Interviewer: How does a small helical binder grip a site where greasy and aromatic side chains lie among charged ones that would rather stay in water? The target is an ankyrin repeat protein from Candidatus Anoxychlamydiales bacterium.

The target sequence is: MSAISSPQSIEKKGLEQAGPIKEFTKLLDSLISDVYNKAEFQKLKSLYNSLPPDLKTKFITHKSKSNDTILHFAAHAKDSIFIDSILRTLPEFEREKCILSSNGYVTPFNIATLTYQDKKAIGNVMLRTLSPYEISGIESNPKNYGWNLDDINPGVYDYAPPILKCPDAYKC

The starting 78-residue minibinder is: NMRRAIKKVQEKVQEFAEREESGDDDEDDEETMEEIAEVMNKISELVRESKDPEEKKELKKMFEILLDLLFMVRRRAN

Here is the predicted structure of the unmutated complex.
Amino acid sequence: MSAISSPQSIEKKGLEQAGPIKEFTKLLDSLISDVYNKAEFQKLKSLYNSLPPDLKTKFITHKSKSNDTILHFAAHAKDSIFIDSILRTLPEFEREKCILSSNGYVTPFNIATLTYQDKKAIGNVMLRTLSPYEISGIESNPKNYGWNLDDINPGVYDYAPPILKCPDAYKC
Amino acid sequence: NMRRAIKKVQEKVQEFAEREESGDDDEDDEETMEEIAEVMNKISELVRESKDPEEKKELKKMFEILLDLLFMVRRRAN
């Protein structure tokens, strides 16, 4: 009489783990068609929040077909609490990398600093998770990021190097 | 001057919005995305150059409109 441990149970676990990544990608892809779809964004947030911390890091860096990340949509939604939660899940240097992750057209930081915010400085929500050194690095390369210094705490200006014009980005 | 540059951007933004509202699906979506992105880059430059908070506010509103249009066109292209 052969002992049957259920390989079906193991396969279902594998499918369940693959399922959340596949569902996350599907939700991420669907949000490009309506970035203000609150119901779809809430589903994405709920799925992300249900993940163990180790998987959250993987999902934060995951890109849709169009290279959008969850942080692109969180910035679009102007969800400062969720942005803070996402970034604080990451080690410090990974935070800068995520806020500067381009989808080919814009970064989450571009969205945060170049869209209209009546009373919230969403760019400041991102920057407060970074060291003054990392902020200085962002300021030193303004051509690719669209950074708006007026949205930053005035004290940060004291540590920022001057922005240097470069007539040819390759030669800088 | 800055005011003239803002007006040119406003006209481009209106053209893209009207194009999208017309529902003409025969347009080259990749070319449209590139044109929108070019204007978004120009807005980013103007925001950095402006010293007037009201100009920045106006520019950022236009950037947001273009961002929305870019995402809509990108959906069609995908």

Designer: Every structure and outcome here is predicted, not measured. Each trial modifies the parent, the best design so far. Substituted residues are the binder's, and the partners they contact are the target's.

Interviewer: We begin in helix 3 with Leu67 to Asn and Arg74 to Lys. Leu67 rests against His76, Val106 and Ile111. Arg74 touches Ile32 and Tyr105, hydrogen-bonds to Ser66 and pairs with the target's Asp68. Is this a downgrade?

Designer: No, the prediction is essentially a lateral move. Asn67 only grazes its neighbours and Lys74 keeps just the salt bridge. The contacts don't explain why those losses cost so little. The parent stays.

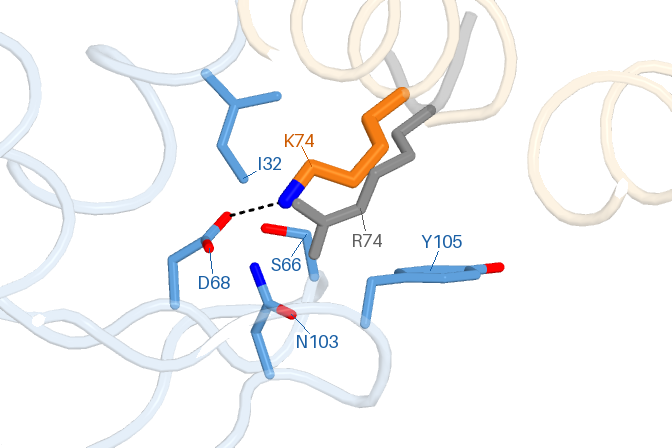
Arg74 to Lys near target Ser66 and Asp68, with old side chains gray, new ones orange and target residues blue. Dashes in these pictures mark polar contacts in a single prediction; the description keeps to bonds found in a majority of the models.

Interviewer: Take Arg48 to Asn, in helix 2 against Pro142, and Lys56 to Arg, in helix 3 brushing Asn148. How is the favourability of binding affected?

Designer: It is predicted to rise, making this the parent. Arg56 lies against Asn148 and forms a salt bridge with Asp151. Asn48 hydrogen-bonds to Trp147's backbone, and the binder's backbone at 47, 48 and 50 bonds to Asn148. Together, the substitutions seem to secure this target loop.

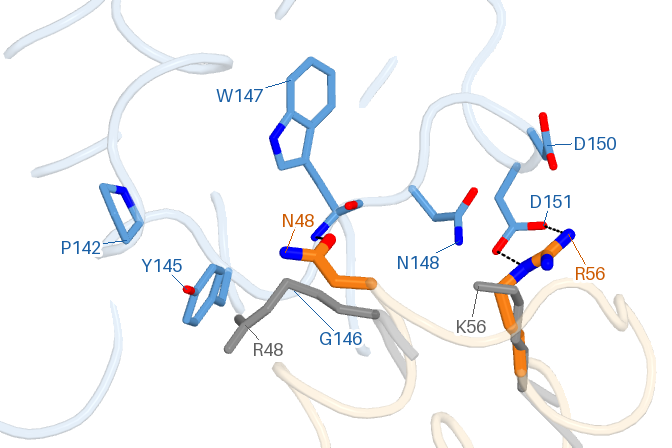
Arg48 to Asn and Lys56 to Arg near target Trp147, Asn148 and Asp151.

Interviewer: Glu45, without a steady partner, goes to Gln, and the binder's Asp68, hydrogen-bonded to Tyr36 and His76, to Asn. True or false: this favours binding.

Designer: False; predicted binding is about the same, so neither is kept. Gln45 stays free. Asn68 still touches Tyr36 and bonds to His76, suggesting that charge is dispensable there.

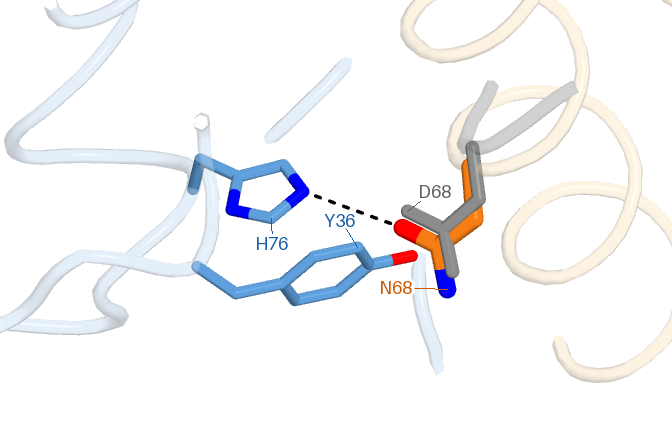
Binder Asp68 to Asn near target Tyr36 and His76.

Interviewer: What consequence do Ala37 to Val and Leu70 to Tyr have? Both old residues sit against Tyr105.

Designer: Predicted binding becomes far weaker, with no reliable docking. Both replacements are bulkier and may crowd Tyr105, though either could be responsible.

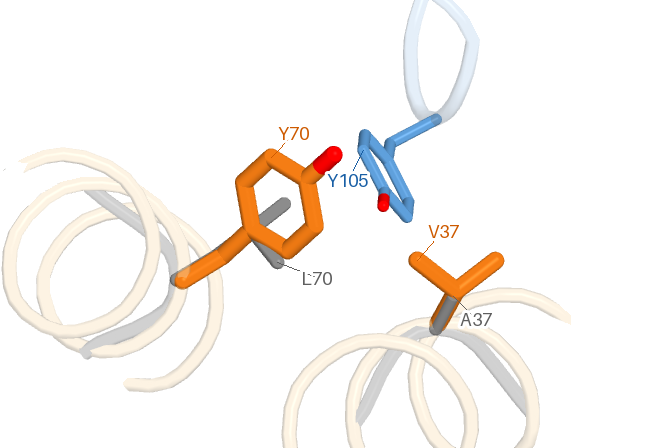
Ala37 to Val and Leu70 to Tyr by target Tyr105, overlaid on the parent's pose.

Interviewer: What's the verdict on Glu64 to Gln with Leu70 to Lys? Glu64 pairs with the target's Lys78 and touches Thr115, while Leu70 meets Tyr105.

Designer: Strongly unfavourable in the model, and no dependable pose emerges. Removing a salt bridge's charge could hurt, as could putting a charge into a nonpolar contact.

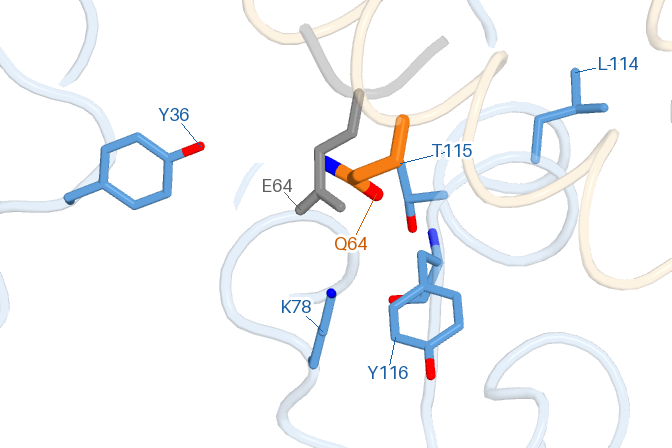
Glu64 to Gln near target Lys78 and Thr115, overlaid on the parent's pose.

Interviewer: Now Glu18 to Arg, Ser44 to Ala, Phe71 to Tyr and Asn78 to Met. Glu18 and Asn78 have no steady partners. Ser44 touches Leu114 and bonds to Gly146's backbone, and Phe71 nestles against Ile32, Val35 and His76. Is this an improvement?

Designer: Yes, a predicted improvement, and all four carry forward. Tyr71 stays against Val35 and His76 and hydrogen-bonds to His76 and Asn103, so its hydroxyl plausibly suits this partly polar spot. Met78 reaches Lys65 and Ser66, Ala44 keeps Leu114, and Arg18 is free. Some contacts lapse elsewhere, and no single substitution can take the credit.

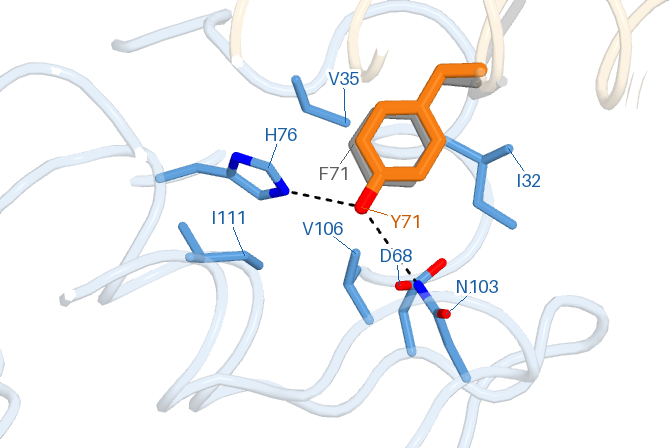
Phe71 to Tyr among target Val35, His76 and Asn103.

Interviewer: Met40, skimming Val106, goes to Gln. Arg75, which touches Ile32 and Ser33 and bonds to both backbones, goes to Lys. Is that a downgrade?

Designer: Yes, a predicted downgrade. Gln40 still skims Val106, but Lys75 holds only Ser33. Arginine's broader head may bridge neighbouring backbone groups better, although Gln40 could share the blame.

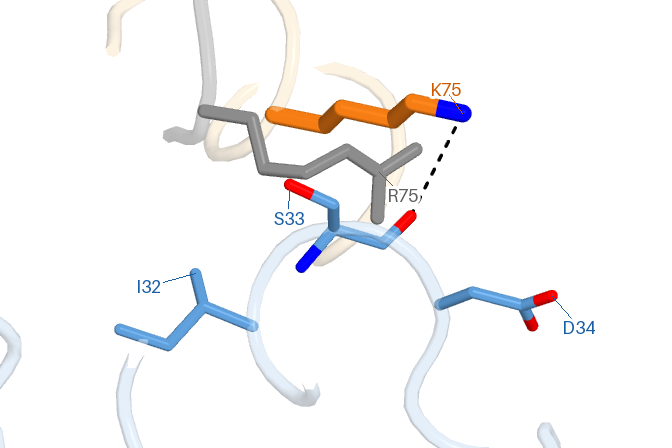
Arg75 to Lys near target Ile32 and Ser33.

Interviewer: Consider Ala37 to Glu, Met40 to Tyr, Phe63 to Met and Asp68 to His. The old residues meet, respectively, Tyr105, Val106 lightly, Leu114 and Thr115, and Tyr36. How does the favourability of binding respond?

Designer: It drops steeply in the prediction, leaving no trustworthy complex. Charge beside Tyr105 or loss of the ring against Leu114 might matter, but four simultaneous substitutions obscure the cause.

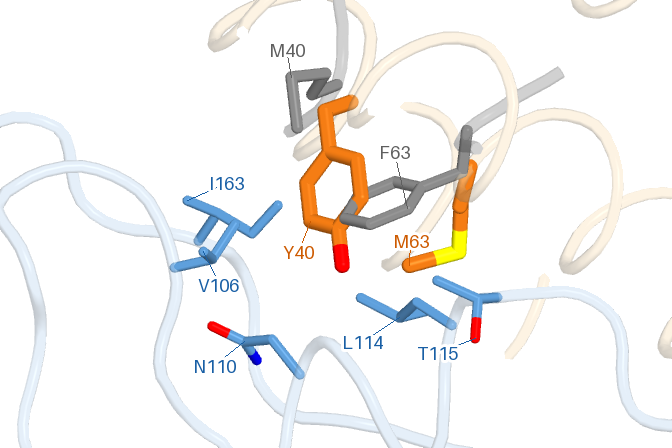
Phe63 to Met and Met40 to Tyr near target Val106 and Leu114, overlaid on the parent's pose.

Interviewer: Ala5, away from the interface in helix 1, goes to Arg. Asn48, now bonded to Gly146's backbone, goes to Ala. True or false: this favours binding.

Designer: False; modelled binding hardly moves, and the parent stands. Arg5 finds no partner. Ala48 bonds to Asn148 through its backbone, which may be why the amide side chain is expendable.

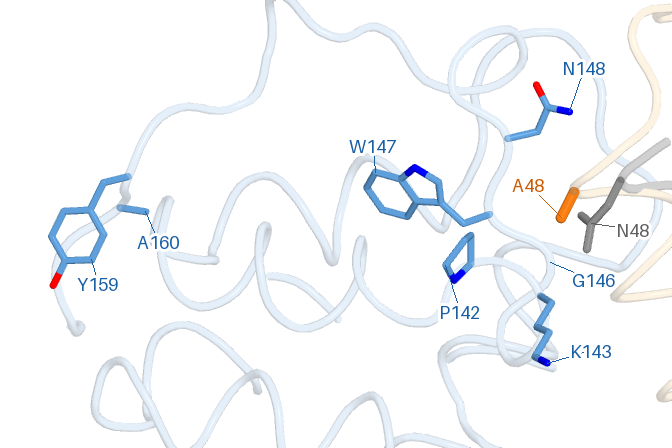
Asn48 to Ala near target Gly146 and Asn148.

Interviewer: What follows from Glu34 to Met and Asp68 to Ala? Glu34 has no steady contact, while Asp68 leans on Tyr36 and hydrogen-bonds to it.

Designer: Binding is expected to weaken. Met34 reaches Lys165, but Ala68 scarcely meets Tyr36. Since Asn was tolerated at 68, a polar side chain of that length may be what counts, though Met34's effect isn't separated.

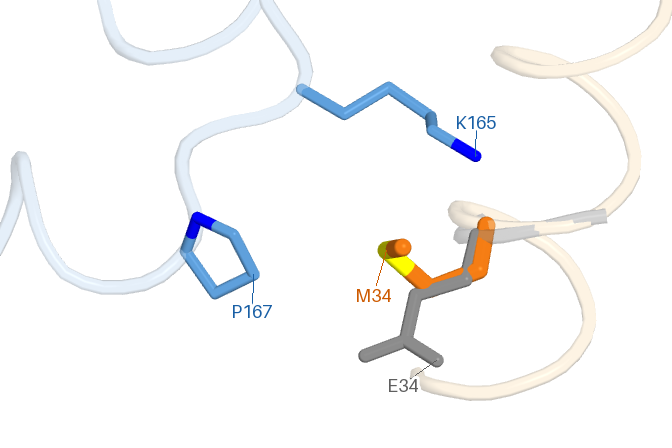
Glu34 to Met near target Lys165 and Pro167.

Interviewer: Your verdict on Asn48 to Val, Glu64 to His, Asp68 to Phe and Arg74 to Tyr? The old residues hold, respectively, Gly146, Lys78 and Thr115, Tyr36, and Ser66 and the target's Asp68.

Designer: Very unfavourable, as predicted, with no credible binding arrangement. Both salt-bridging side chains give way to rings, so lost charge pairing and added bulk are both candidates.

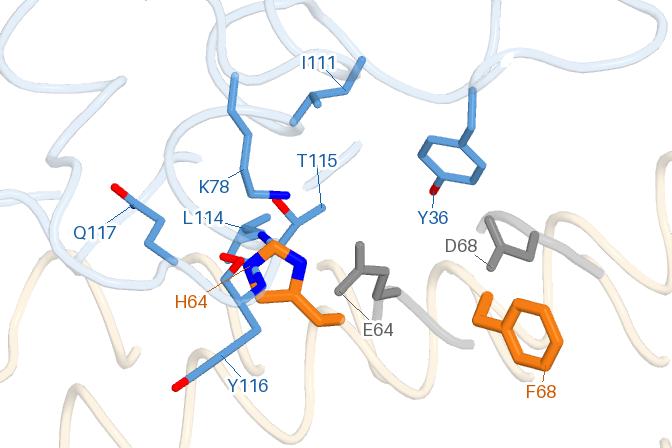
Glu64 to His and binder Asp68 to Phe near target Tyr36 and Lys78, overlaid on the parent's pose.

Interviewer: Do Lys60 to Arg and Phe63 to Lys improve on the parent? Lys60 bonds to Thr113's backbone and lies along Leu114, Thr115 and Tyr116. Phe63 covers Leu114 and Thr115.

Designer: No, a large predicted step backward. Arg60 pairs with Asp151 and touches Tyr116 and Trp147, but gives up Thr113. Lys63 meets Leu114 and Gly146, while the binder's Ala44 and Val47 lose Leu114. The new salt bridge apparently cannot repay the disturbed nonpolar packing.

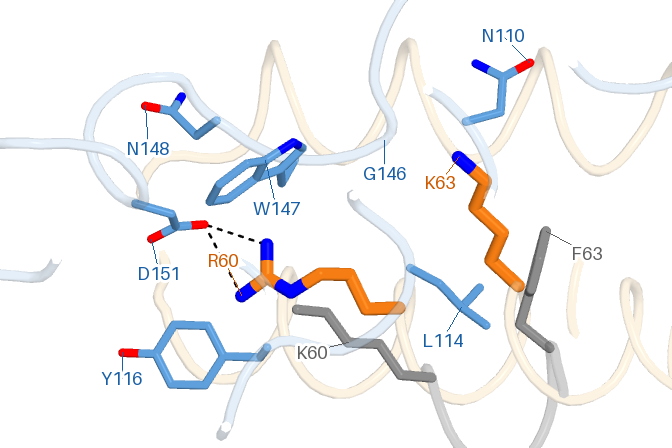
Lys60 to Arg and Phe63 to Lys near target Leu114, Trp147 and Asp151.

Interviewer: Take that same Lys60 to Tyr, with Tyr71 to Glu, where the ring meets Val35 and bonds to His76 and Asn103. Is this a downgrade?

Designer: Yes, a severe predicted downgrade, without a reliable pose. Tyrosine may fit poorly where lysine's flexible chain reaches Thr113, and glutamate cannot supply a ring's packing surface. Either could explain it.

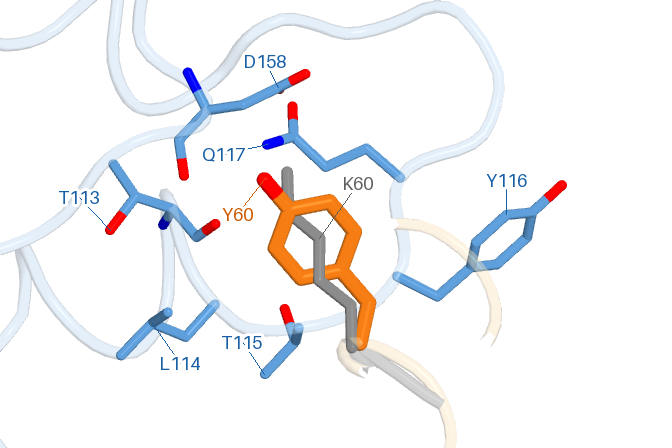
Lys60 to Tyr near target Thr113 and Tyr116, overlaid on the parent's pose.

Interviewer: How is the favourability of binding affected by Met33 to Leu, against Tyr105, and Phe63 to Tyr, against Leu114 and Thr115?

Designer: It goes up in the prediction, giving a new parent. Leu33 keeps Tyr105 and Tyr63 keeps Leu114. The binder's Leu67 regains Ile111 and Tyr71 bonds to the target's Asp68, though Ala37 loosens from Tyr105. These conservative substitutions may help the helices settle, but their shares are unknown.

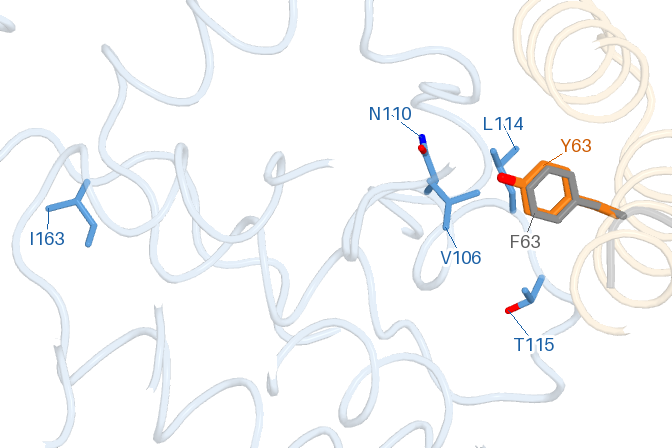
Phe63 to Tyr near target Asn110, Leu114 and Thr115.

Interviewer: Arg56, touching Asn148 and paired with Asp151, goes to Ile. Tyr63, on Leu114, goes to Gln. True or false: this favours binding.

Designer: False; it is predicted to disfavour binding greatly. Ile56 merely grazes Asp150, and Gln63 touches Leu114 and Trp147. The binder shifts, pulling Ala44 and Val47 off Leu114. Losing both salt bridge and ring probably unseats this end.

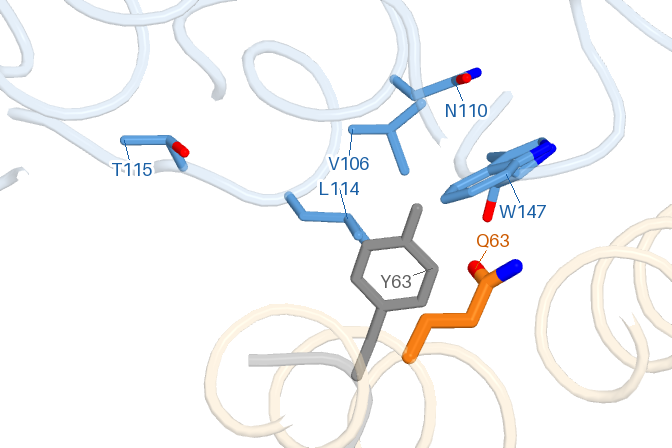
Tyr63 to Gln near target Leu114 and Trp147.

Interviewer: What consequence do Ala37 to Asp and Arg56 to Leu have? Ala37 now just brushes Tyr105, and Arg56 holds Asn148 and Asp151.

Designer: Computed binding becomes much weaker, and no convincing pose remains. Leucine cannot pair with Asp151, and aspartate may be poorly hydrated beside Tyr105. Neither is tested alone.

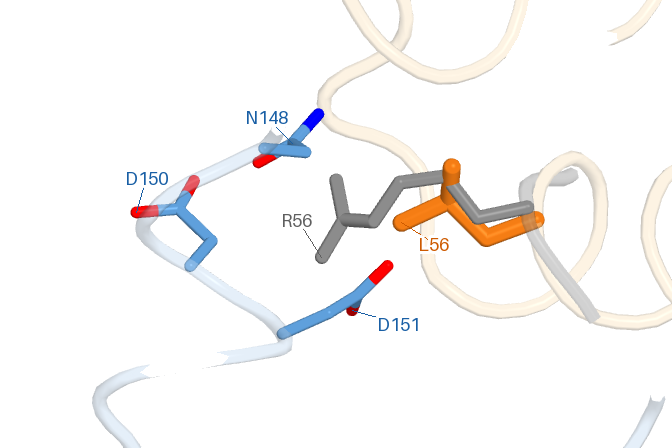
Arg56 to Leu near target Asn148 and Asp151, overlaid on the parent's pose.

Interviewer: And the verdict on Glu30 to Thr and Ser50 to Thr? Glu30 has no steady partner, and Ser50, in a loop, bonds through its backbone to Asn148.

Designer: Neutral, with predicted binding about unchanged, so the parent stays. Thr30 is free and Thr50 hardly reaches Asn148. The binder's Asn48 also loses its bond there, while Ala37 regains Tyr105, perhaps compensating.

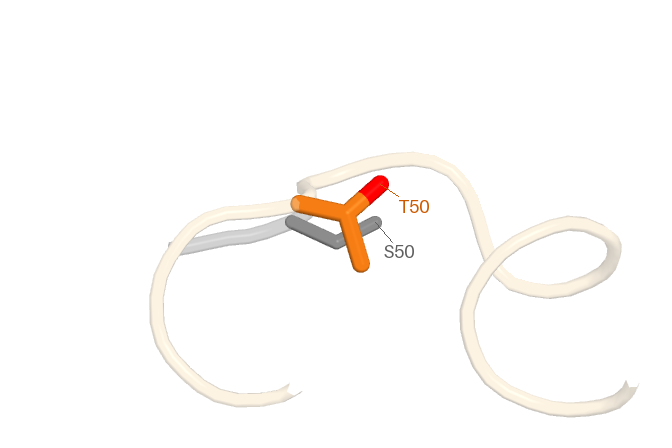
Ser50 to Thr, with no target residue close enough to draw.

Interviewer: Which design comes out best?

Designer: The one carrying Arg18, Leu33, Ala44, Asn48, Arg56, Tyr63, Tyr71 and Met78. Its modelled interface is confident, and its predicted binding is far better than at the start.

Its sequence is: NMRRAIKKVQEKVQEFARREESGDDDEDDEETLEEIAEVMNKIAELVNESKDPEERKELKKMYEILLDLLYMVRRRAM

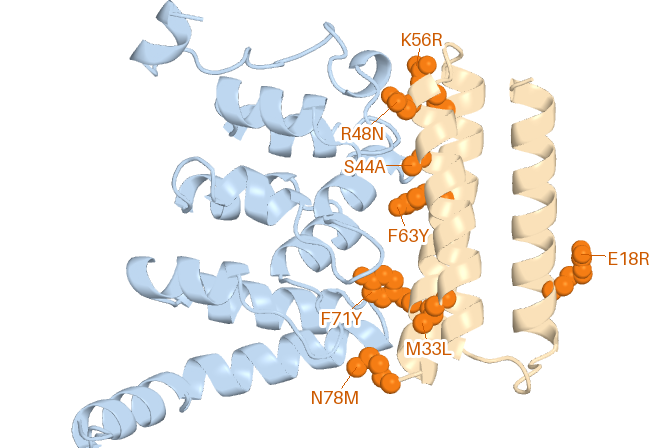
The final complex, with the target pale blue, the binder pale orange and substituted side chains as orange spheres.

Interviewer: What does this target want from a binder?

Designer: The predictions favour nonpolar packing bordered by matched polar groups, mostly from helix 3. The target's Leu114 takes an aromatic ring at binder position 63, supported by Ala44 and Val47. Its Tyr105 takes leucines at 33 and 70, with a small Ala37 nearby. Tyrosine at 71 combines packing with hydrogen bonds around the target's His76.

Around these, the favoured binder offers Arg56 to Asp151, Lys60 to Thr113's backbone and Asp151, Glu64 to Lys78, Asp or Asn at 68 to Tyr36, and Arg75 to Ser33. Its backbone around 47 to 50 holds the target's Asn148. Binder positions 48, 67 and 74 tolerate some change.

The predictions discourage bulk or charge at 37 and 70, losing the ring at 63 or 71, replacing Lys60, and removing the charge at 56 or 64. Because the substitutions come in groups, each of these preferences remains an inference.